The starting design is a 118-residue nanobody set against an RNA-binding protein from the Terrabacteria group. Its CDR3 lies across short helices and neighbouring loops of the target, while CDR1, CDR2 and part of the framework meet an acidic loop.

Target sequence: MNENTIYEMSLNNSPFNLIKLGSKTVELRLNDDKRKALKEGDYIKFTNLETQEQILVEVIKLNVFPDFKTLYTKYDPIAMGYTETDIVDYRDMEAYFSSDKQKQYGVLAIEIHLEREIKYGK

Starting nanobody: QVQLQESGGGLVQPGGSLRLSCIASGRTLSNFNIGWFRQVPGKERTFVSGIRMSDGSTYYVNSVKGRFTISRDRAKNTVYLQMNSLKPEDTAVYYCAARRPPGGDYYWGQGTQVTVSS

Modelled complex:
């Protein structure tokens, strides 16, 4: 059966808008049970936590790493959601995902492509 | 939630100095990147200087290097911008901003006017 699943995730306003601008092409998550179900060709519907706007992205590629230190060696900071004004450090991700959880699950780079903006916010 | 309050703006002659302060409340800034941005009417905000609160690393745009110094006081949850040798092109509204990149939003102050005029 040829099935592409739509997953639902949330983003803060800044990374959401960076995807819309096309500069952010990589989303960073733990490789937890929910993320392990993702496959290349699936879709993610992101909801902006501030505005409730929604966008649909296609999952282009999935790469698993043991930690964000390793992941950061493989991707451009701009692609990950950094801006030119940010000071880049892989330890920034500890504010989102503890070192213990990184060791438990591993970390995931989700390479994405914006498919469309969704007009209905319900 | 983080609330930011700038102070220290004003009118100064070319060659003068000002010190801007950014006081944060609501939570500590230990994992934040804190920066100063400036905006001239009709243009986008542009980065001036930044500091990583965790280790004190600093960044400056080339046009302010050697004239501006960013510093922190972690005990007071405060970031400073010492502006020396001010020029008319430094005239702008200066904003303090904080975020935890790459996934965090910006928290912005309301801005303080700096005017350099003879």
């Amino acid at each position: 059966m040829n099935e592409n699943t739509i997953y639902e995730m949330s983003l803060n306003n800044s990374p959401f808008n960076l995807i819309k601008l096309g500069s952010k092409t990589v989303e960073l998550r733990l490789n937890d049970d929910k993320r392990k179900a993702l496959k290349e060709g699936d879709y993610i519907k992101f909801t902006n936590l501030e505005t409730q706007e929604q966008i649909l992205v296609e999952v282009i590629k999935l790469n698993v790493f043991p930690d964000f230190k390793t992941l950061y060696t493989k991707y451009d900071p701009i692609a990950m959601g950094y801006t030119e004004t940010d000071i880049v450090d892989y330890r920034d991700m500890e504010a989102y995902f503890s070192s213990d959880k990184q060791k438990q699950y591993g970390v995931l780079a989700i390479e994405i492509h914006l498919e469309r903006e969704i007009k209905y916010g319900k | 939630q983080v609330q930011l309050q700038e102070s220290g703006g004003g009118l100064v002659q070319p060659g003068g100095s000002l010190r801007l302060s950014c006081i944060a409340s609501g939570r500590t800034l230990s994992n934040f990147n804190i920066g100063w941005f400036r905006q001239v009417p009709g243009k986008e905000r542009t980065f001036v200087s930044g500091i990583r609160m965790s280790d004190g690393s600093t960044y400056y745009v080339n046009s302010v290097k050697g004239r501006f110094t960013i510093s922190r006081d972690r005990a007071k949850n405060t970031v400073y911008l010492q502006m020396n040798s001010l020029k008319p092109e430094d005239t702008a509204v200066y904003y303090c901003a904080a975020r935890r990149p790459p996934g965090g939003d910006y928290y912005w102050g309301q801005g303080t006017q700096v005017t350099v005029s003879s």

Numbering is sequential along each chain, not by an antibody scheme. At the centre, binder P101 and P102 rest on target Y82, flanked by backbone hydrogen bonds to target N12 and Y96. The target's acidic loop presents E84, D86 and D89 around the hydrophobic I87.

All structures and effects on binding here are computed with a model, not measured. Each variant is compared with the reference, the best design so far, which is initially the starting one.

## Variant 1: the CDR3 glycines

G103R + G104F comes out behind in the prediction. The two glycines make backbone hydrogen bonds to target N12 and Y96, and the variant cannot be placed reliably. Two large side chains may crowd this turn or distort its backbone.

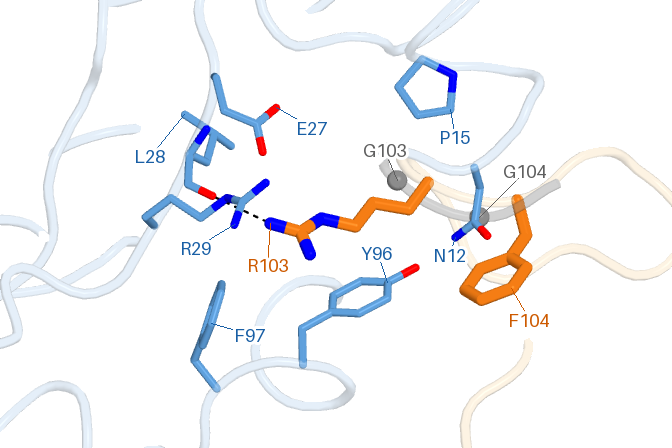
G103R + G104F near target N12, P15 and Y96, with old side chains in gray, new ones in orange and target residues in blue. Only one of the repeated predictions is pictured each time, with dashes for its possible hydrogen bonds; the text follows the consensus of the predictions, so the two can differ.

## Variant 2: positions 57 and 99

S57L + R99F leaves predicted binding about the same and is not kept. L57 only grazes target D89 and R91. F99 gives up the salt bridge to target D86, and binder F37 and Y106 lose contact with target T85. The contacts do not explain why these losses cost so little.

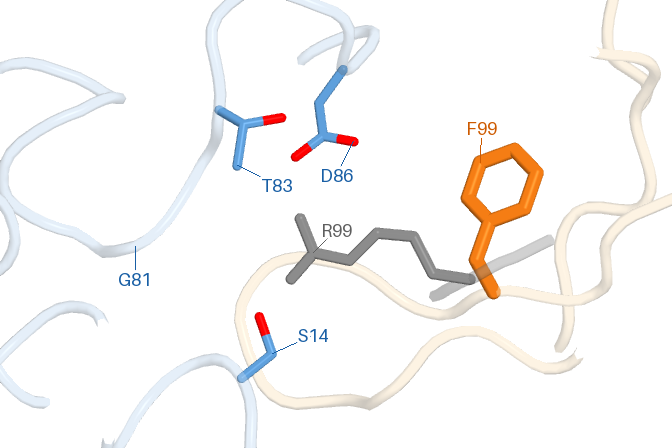
R99F beside target T83 and D86.

## Variant 3: positions 33 and 102

N33D + P102V is strongly disfavored by the calculation, which finds no dependable pose. In the reference, N33 hydrogen-bonds to the backbone of target I87, and P102 nestles against target G81, Y82 and M93. Either a carboxylate beside the acidic loop or the loss of proline's rigidity could be responsible.

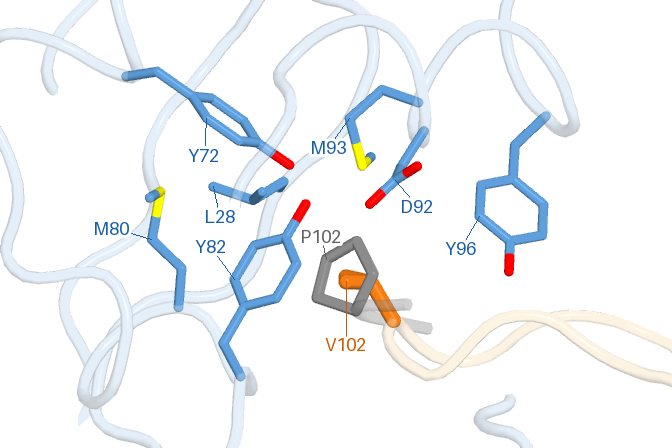
P102V among target M80, Y82 and M93.

## Variant 4: positions 59 and 101

Y59L + P101W is predicted to impair binding. Y59 normally leans on target I87, and P101 on target Y82 and D86. Where their replacements sit is uncertain, but tryptophan may be too large for the proline's site.

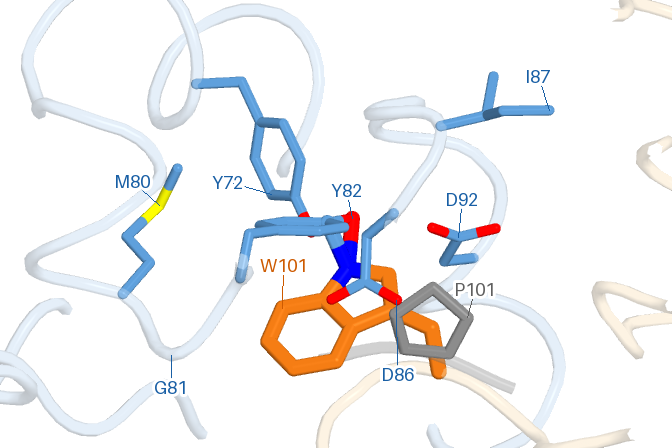
P101W with target Y82, D86 and D92.

## Variant 5: position 103

G103N makes no appreciable difference to the prediction, so glycine stays. Asparagine preserves the backbone hydrogen bond to target N12 and adds packing against target Y96. There seems to be room here for a modest side chain.

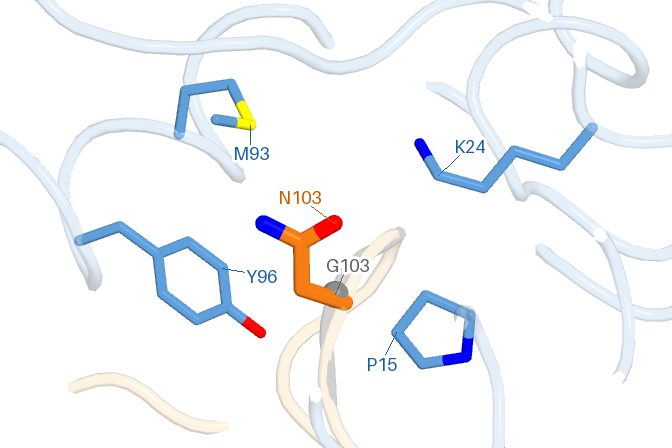
G103N near target P15 and Y96.

## Variant 6: positions 33 and 100

N33R + R100H is predicted to destabilize the complex. Both positions keep their hydrogen bonds, R33 adds a salt bridge to target D92, and H100 extends its packing from target A95 to Y96. These apparent gains leave the result unexplained.

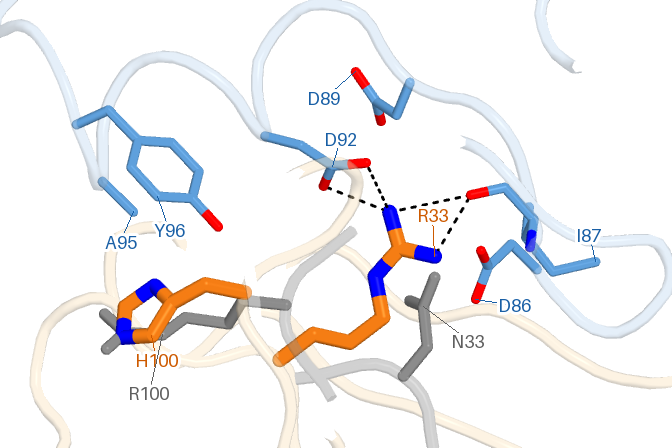
N33R + R100H with target I87, D92, A95 and Y96.

## Variant 7: position 59

Y59K comes out far ahead in the prediction and becomes the reference. In this CDR2 position, tyrosine simply packs against target I87. Lysine keeps that contact and also hydrogen-bonds to the backbone of target E84 and D86.

The likely reason is that lysine suits both features of the loop: its methylenes cover the isoleucine, while its amino group reaches backbone carbonyls in negatively charged surroundings. The gain comes even though binder D55 now lies near the like charge of target D89, and binder R100 stops packing against target A95.

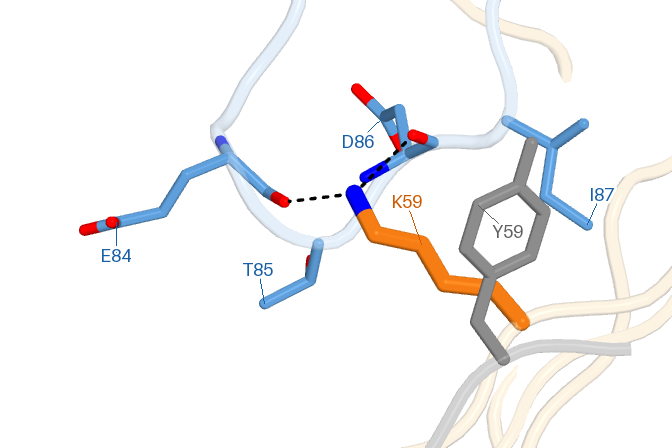
Y59K against target E84, T85, D86 and I87.

## Variant 8: positions 52 and 100

R52H + R100Q is favored by the calculation, and both substitutions join Y59K in the reference. H52 stays on target I87 but trades arginine's salt bridges to target D89 and D92 for a hydrogen bond to D92. Q100 retains the backbone bond to target Y96 and gains packing against A95 and Y96. Shorter, largely neutral side chains may fit more snugly, though neither substitution can be credited alone.

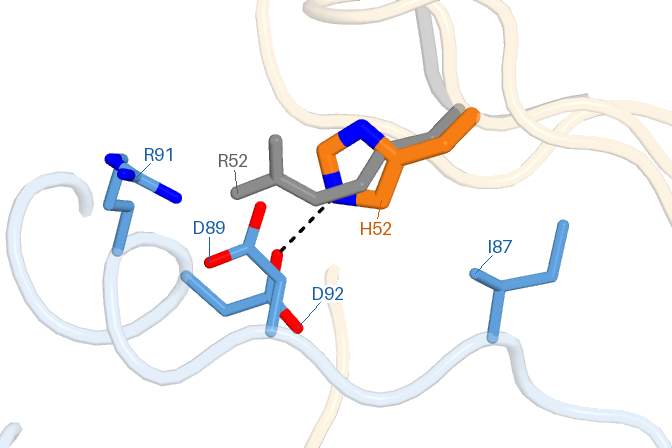
R52H near target I87, D89 and D92.

## Variant 9: positions 33 and 99

With N33H + R99L, the design falls far behind in the prediction. H33 packs against target I87 and bonds to D92, but loses asparagine's hydrogen bond to the I87 backbone. L99 forfeits the salt bridge to target D86. Since variant 2 tolerates losing that bridge, position 33 is the likelier cause, although the backgrounds differ.

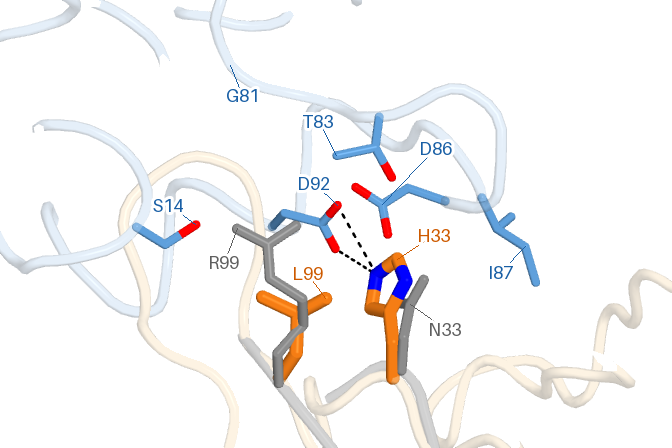
N33H + R99L with target D86, I87 and D92.

## Variant 10: positions 31 and 100

N31K + Q100W is predicted to impair binding severely. K31 turns a marginal CDR1 contact into a salt bridge with target E94, while W100 keeps its backbone bond to target Y96 but no longer packs against it. A poorly accommodated indole is possible, but the contacts hardly account for so large a drop.

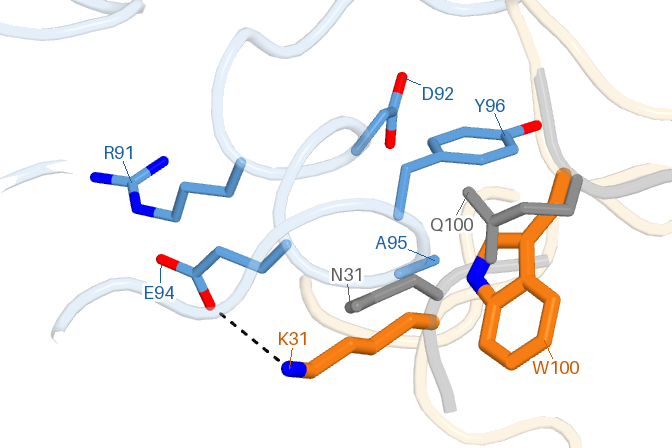
N31K + Q100W along target E94, A95 and Y96.

## Variant 11: positions 31 and 101

The calculation strongly disfavors N31H + P101F. H31 picks up packing against target A95, but F101 holds only target Y82, where proline also covers D86. Binder Y106 loses its hydrogen bond to target T85 as well, suggesting that CDR3 has shifted.

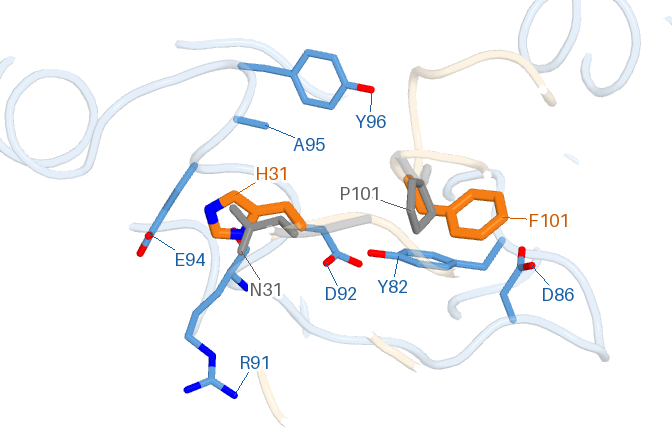
N31H + P101F with target Y82, D86 and A95.

## Variant 12: positions 57 and 105

S57R + D105Y comes out behind in the prediction. R57 gains packing against target I87, a hydrogen bond to the V88 backbone and a salt bridge to D89. Y105, however, merely brushes target N13, whereas aspartate bonds to the backbone of N13 and S14. Those bonds may be worth more than both the new contacts and any relief from the nearby charge of target E50.

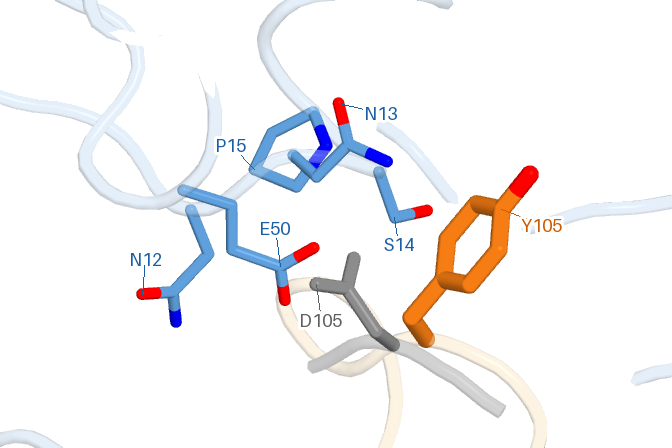
D105Y beside target N13, S14 and E50.

## Variant 13: position 57

On its own, S57F is predicted to destabilize the complex. Serine scarcely reaches target I87, and phenylalanine packs against it, so no lost contact explains the result. Perhaps the ring is poorly accommodated at this polar edge.

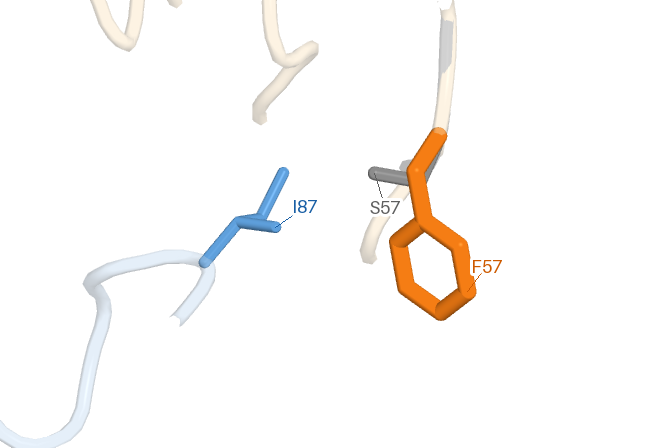
S57F next to target I87.

## Variant 14: position 58

T58S comes out level in the prediction and is not carried forward. Threonine and serine both make only glancing contact with target I87, so the methyl group appears to contribute little.

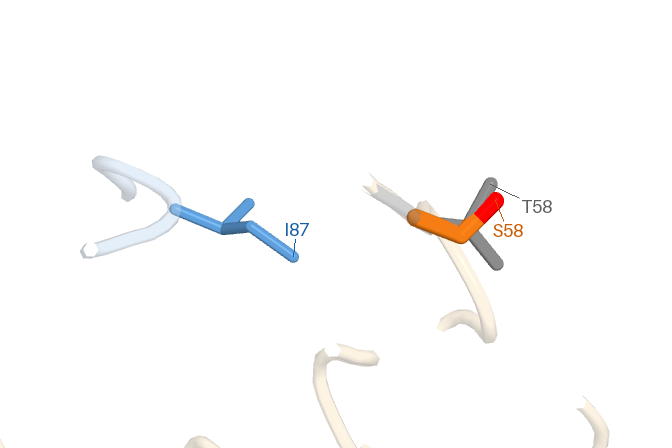
T58S near target I87.

## Variant 15: positions 31 and 52

N31Y + H52N is predicted to improve binding, and the pair enters the reference. Where N31 only skims the surface, Y31 lies along target R91, E94 and A95 and hydrogen-bonds to E94. N52 stays against target I87, with its hydrogen bond going to D89 instead of D92, and binder P101 gains contact with target D92. Tyrosine's flat ring and polar tip plausibly suit this charged helix face, but its contribution cannot be separated from that of N52.

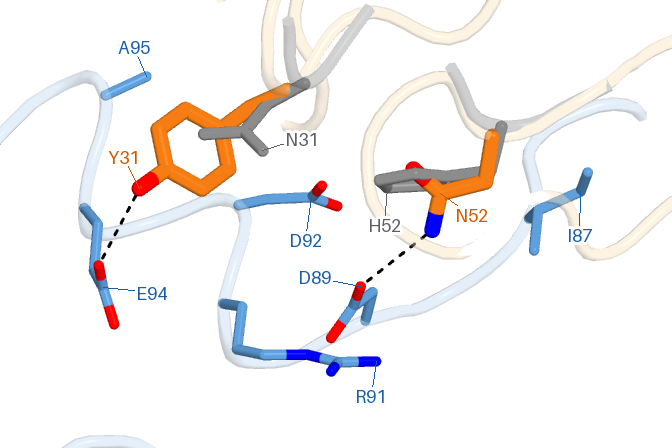
N31Y + H52N with target I87, D89, R91, E94 and A95.

## Variant 16: position 101

P101L is heavily disfavored by the calculation. Leucine touches the same target residues as proline, Y82, D86 and D92, yet other contacts slip: binder Y31 loses its bond to target E94, binder R99 its packing against target D86, and binder P102 its contact with target G81. This suggests that proline's compact ring sets the loop's shape and seating.

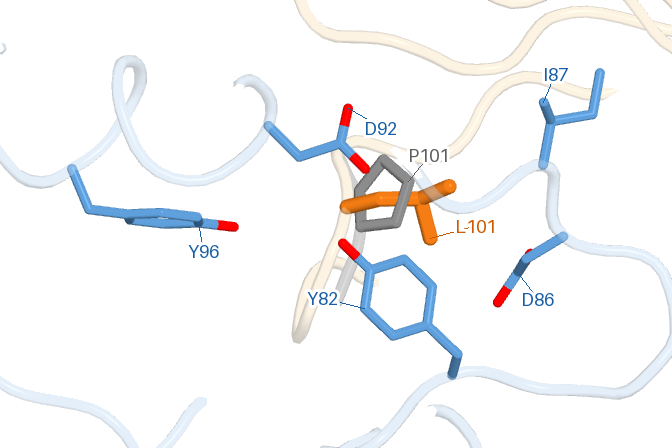
P101L among target Y82, D86 and D92.

## Variant 17: the CDR3 prolines

P101N + P102E is predicted to destabilize the complex greatly. The reference has both rings against target Y82, whereas the variant yields no trustworthy placement. The substitutions probably loosen the loop and put polar groups where nonpolar packing is preferred.

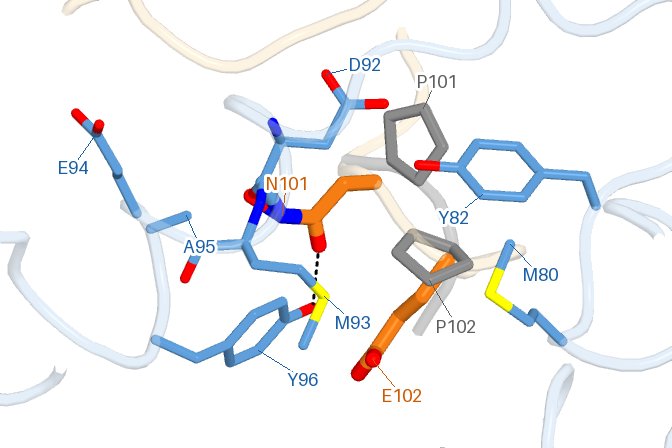
P101N + P102E near target Y82, D92 and M93.

## Variant 18: positions 57 and 103

S57N + G103L ends up behind in the prediction. N57, like serine, hardly meets target I87. L103 packs against target P15 and Y96 and keeps the backbone bond to N12, but loses the one that glycine now makes to Y96. Binder P101 also comes away from target D92, so the added bulk may displace the turn.

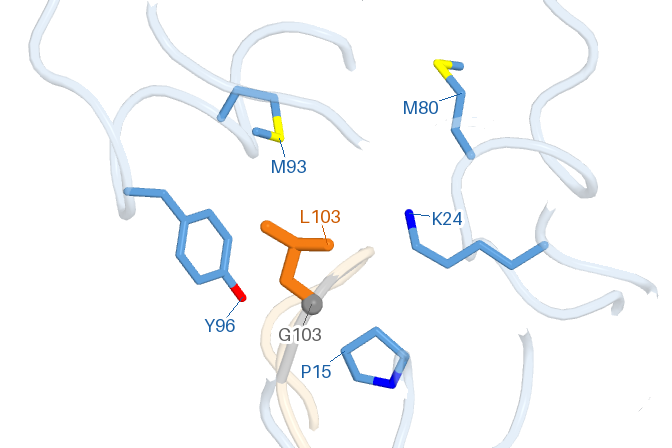
G103L with target P15, M93 and Y96.

## Variant 19: positions 54 and 104

The calculation disfavors S54R + G104A. Unlike the peripheral serine, R54 forms a salt bridge with target E94, but it also lies against the positive target R91. A104 keeps its backbone bond to target Y96, while binder R99 and Q100 lose their packing. Charge repulsion, a nudged CDR3 or both could be at work.

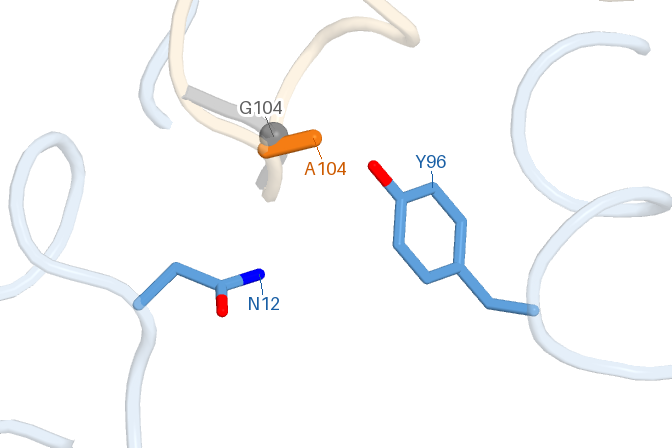
G104A with target N12 and Y96.

## The resulting design

The best design overall is variant 15, which carries N31Y + R52N + Y59K + R100Q relative to the start. It comes out far ahead of the starting nanobody in the prediction, with a confidently modelled interface.

Final sequence: QVQLQESGGGLVQPGGSLRLSCIASGRTLSYFNIGWFRQVPGKERTFVSGINMSDGSTKYVNSVKGRFTISRDRAKNTVYLQMNSLKPEDTAVYYCAARQPPGGDYYWGQGTQVTVSS

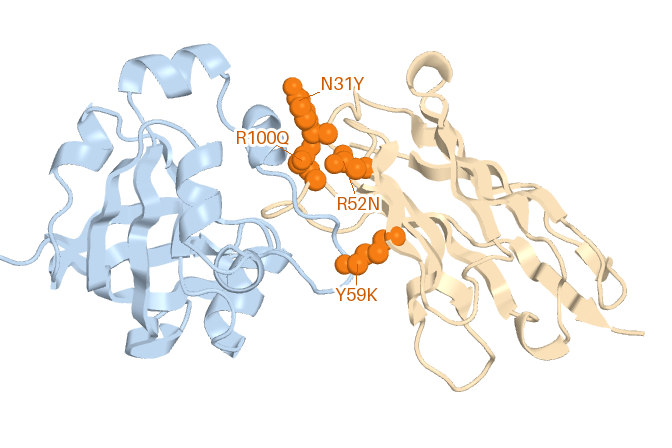
The final complex, with the target in pale blue, the binder in pale orange and the side chains that differ from the start as orange spheres.

## What this target wants

The predictions favor a compact CDR3, with P101 and P102 seated on target Y82. Every variant replacing either falls behind, though only P101 is tested alone. Around them, the favored design has Q100 on target A95 and Y96, glycines at 103 and 104 making backbone bonds (asparagine is tolerated at 103), and D105 holding the backbone of target N13 and S14.

At the acidic loop, the clearest preference is lysine at binder position 59, which combines packing with hydrogen bonds to the target backbone. Small polar side chains at binder 33 and 52 accompany it, with tyrosine at 31 on the adjacent helix. Binder R99 pairs with target D86, though that bridge may be dispensable.

The calculations argue against bulk in the CDR3 turn, phenylalanine at binder 57, and adding salt bridges for their own sake: the paired variants that introduce one at binder 31, 33, 54 or 57 all come out behind. They favor side chains that fit the target's backbone and surface while leaving CDR3 seated.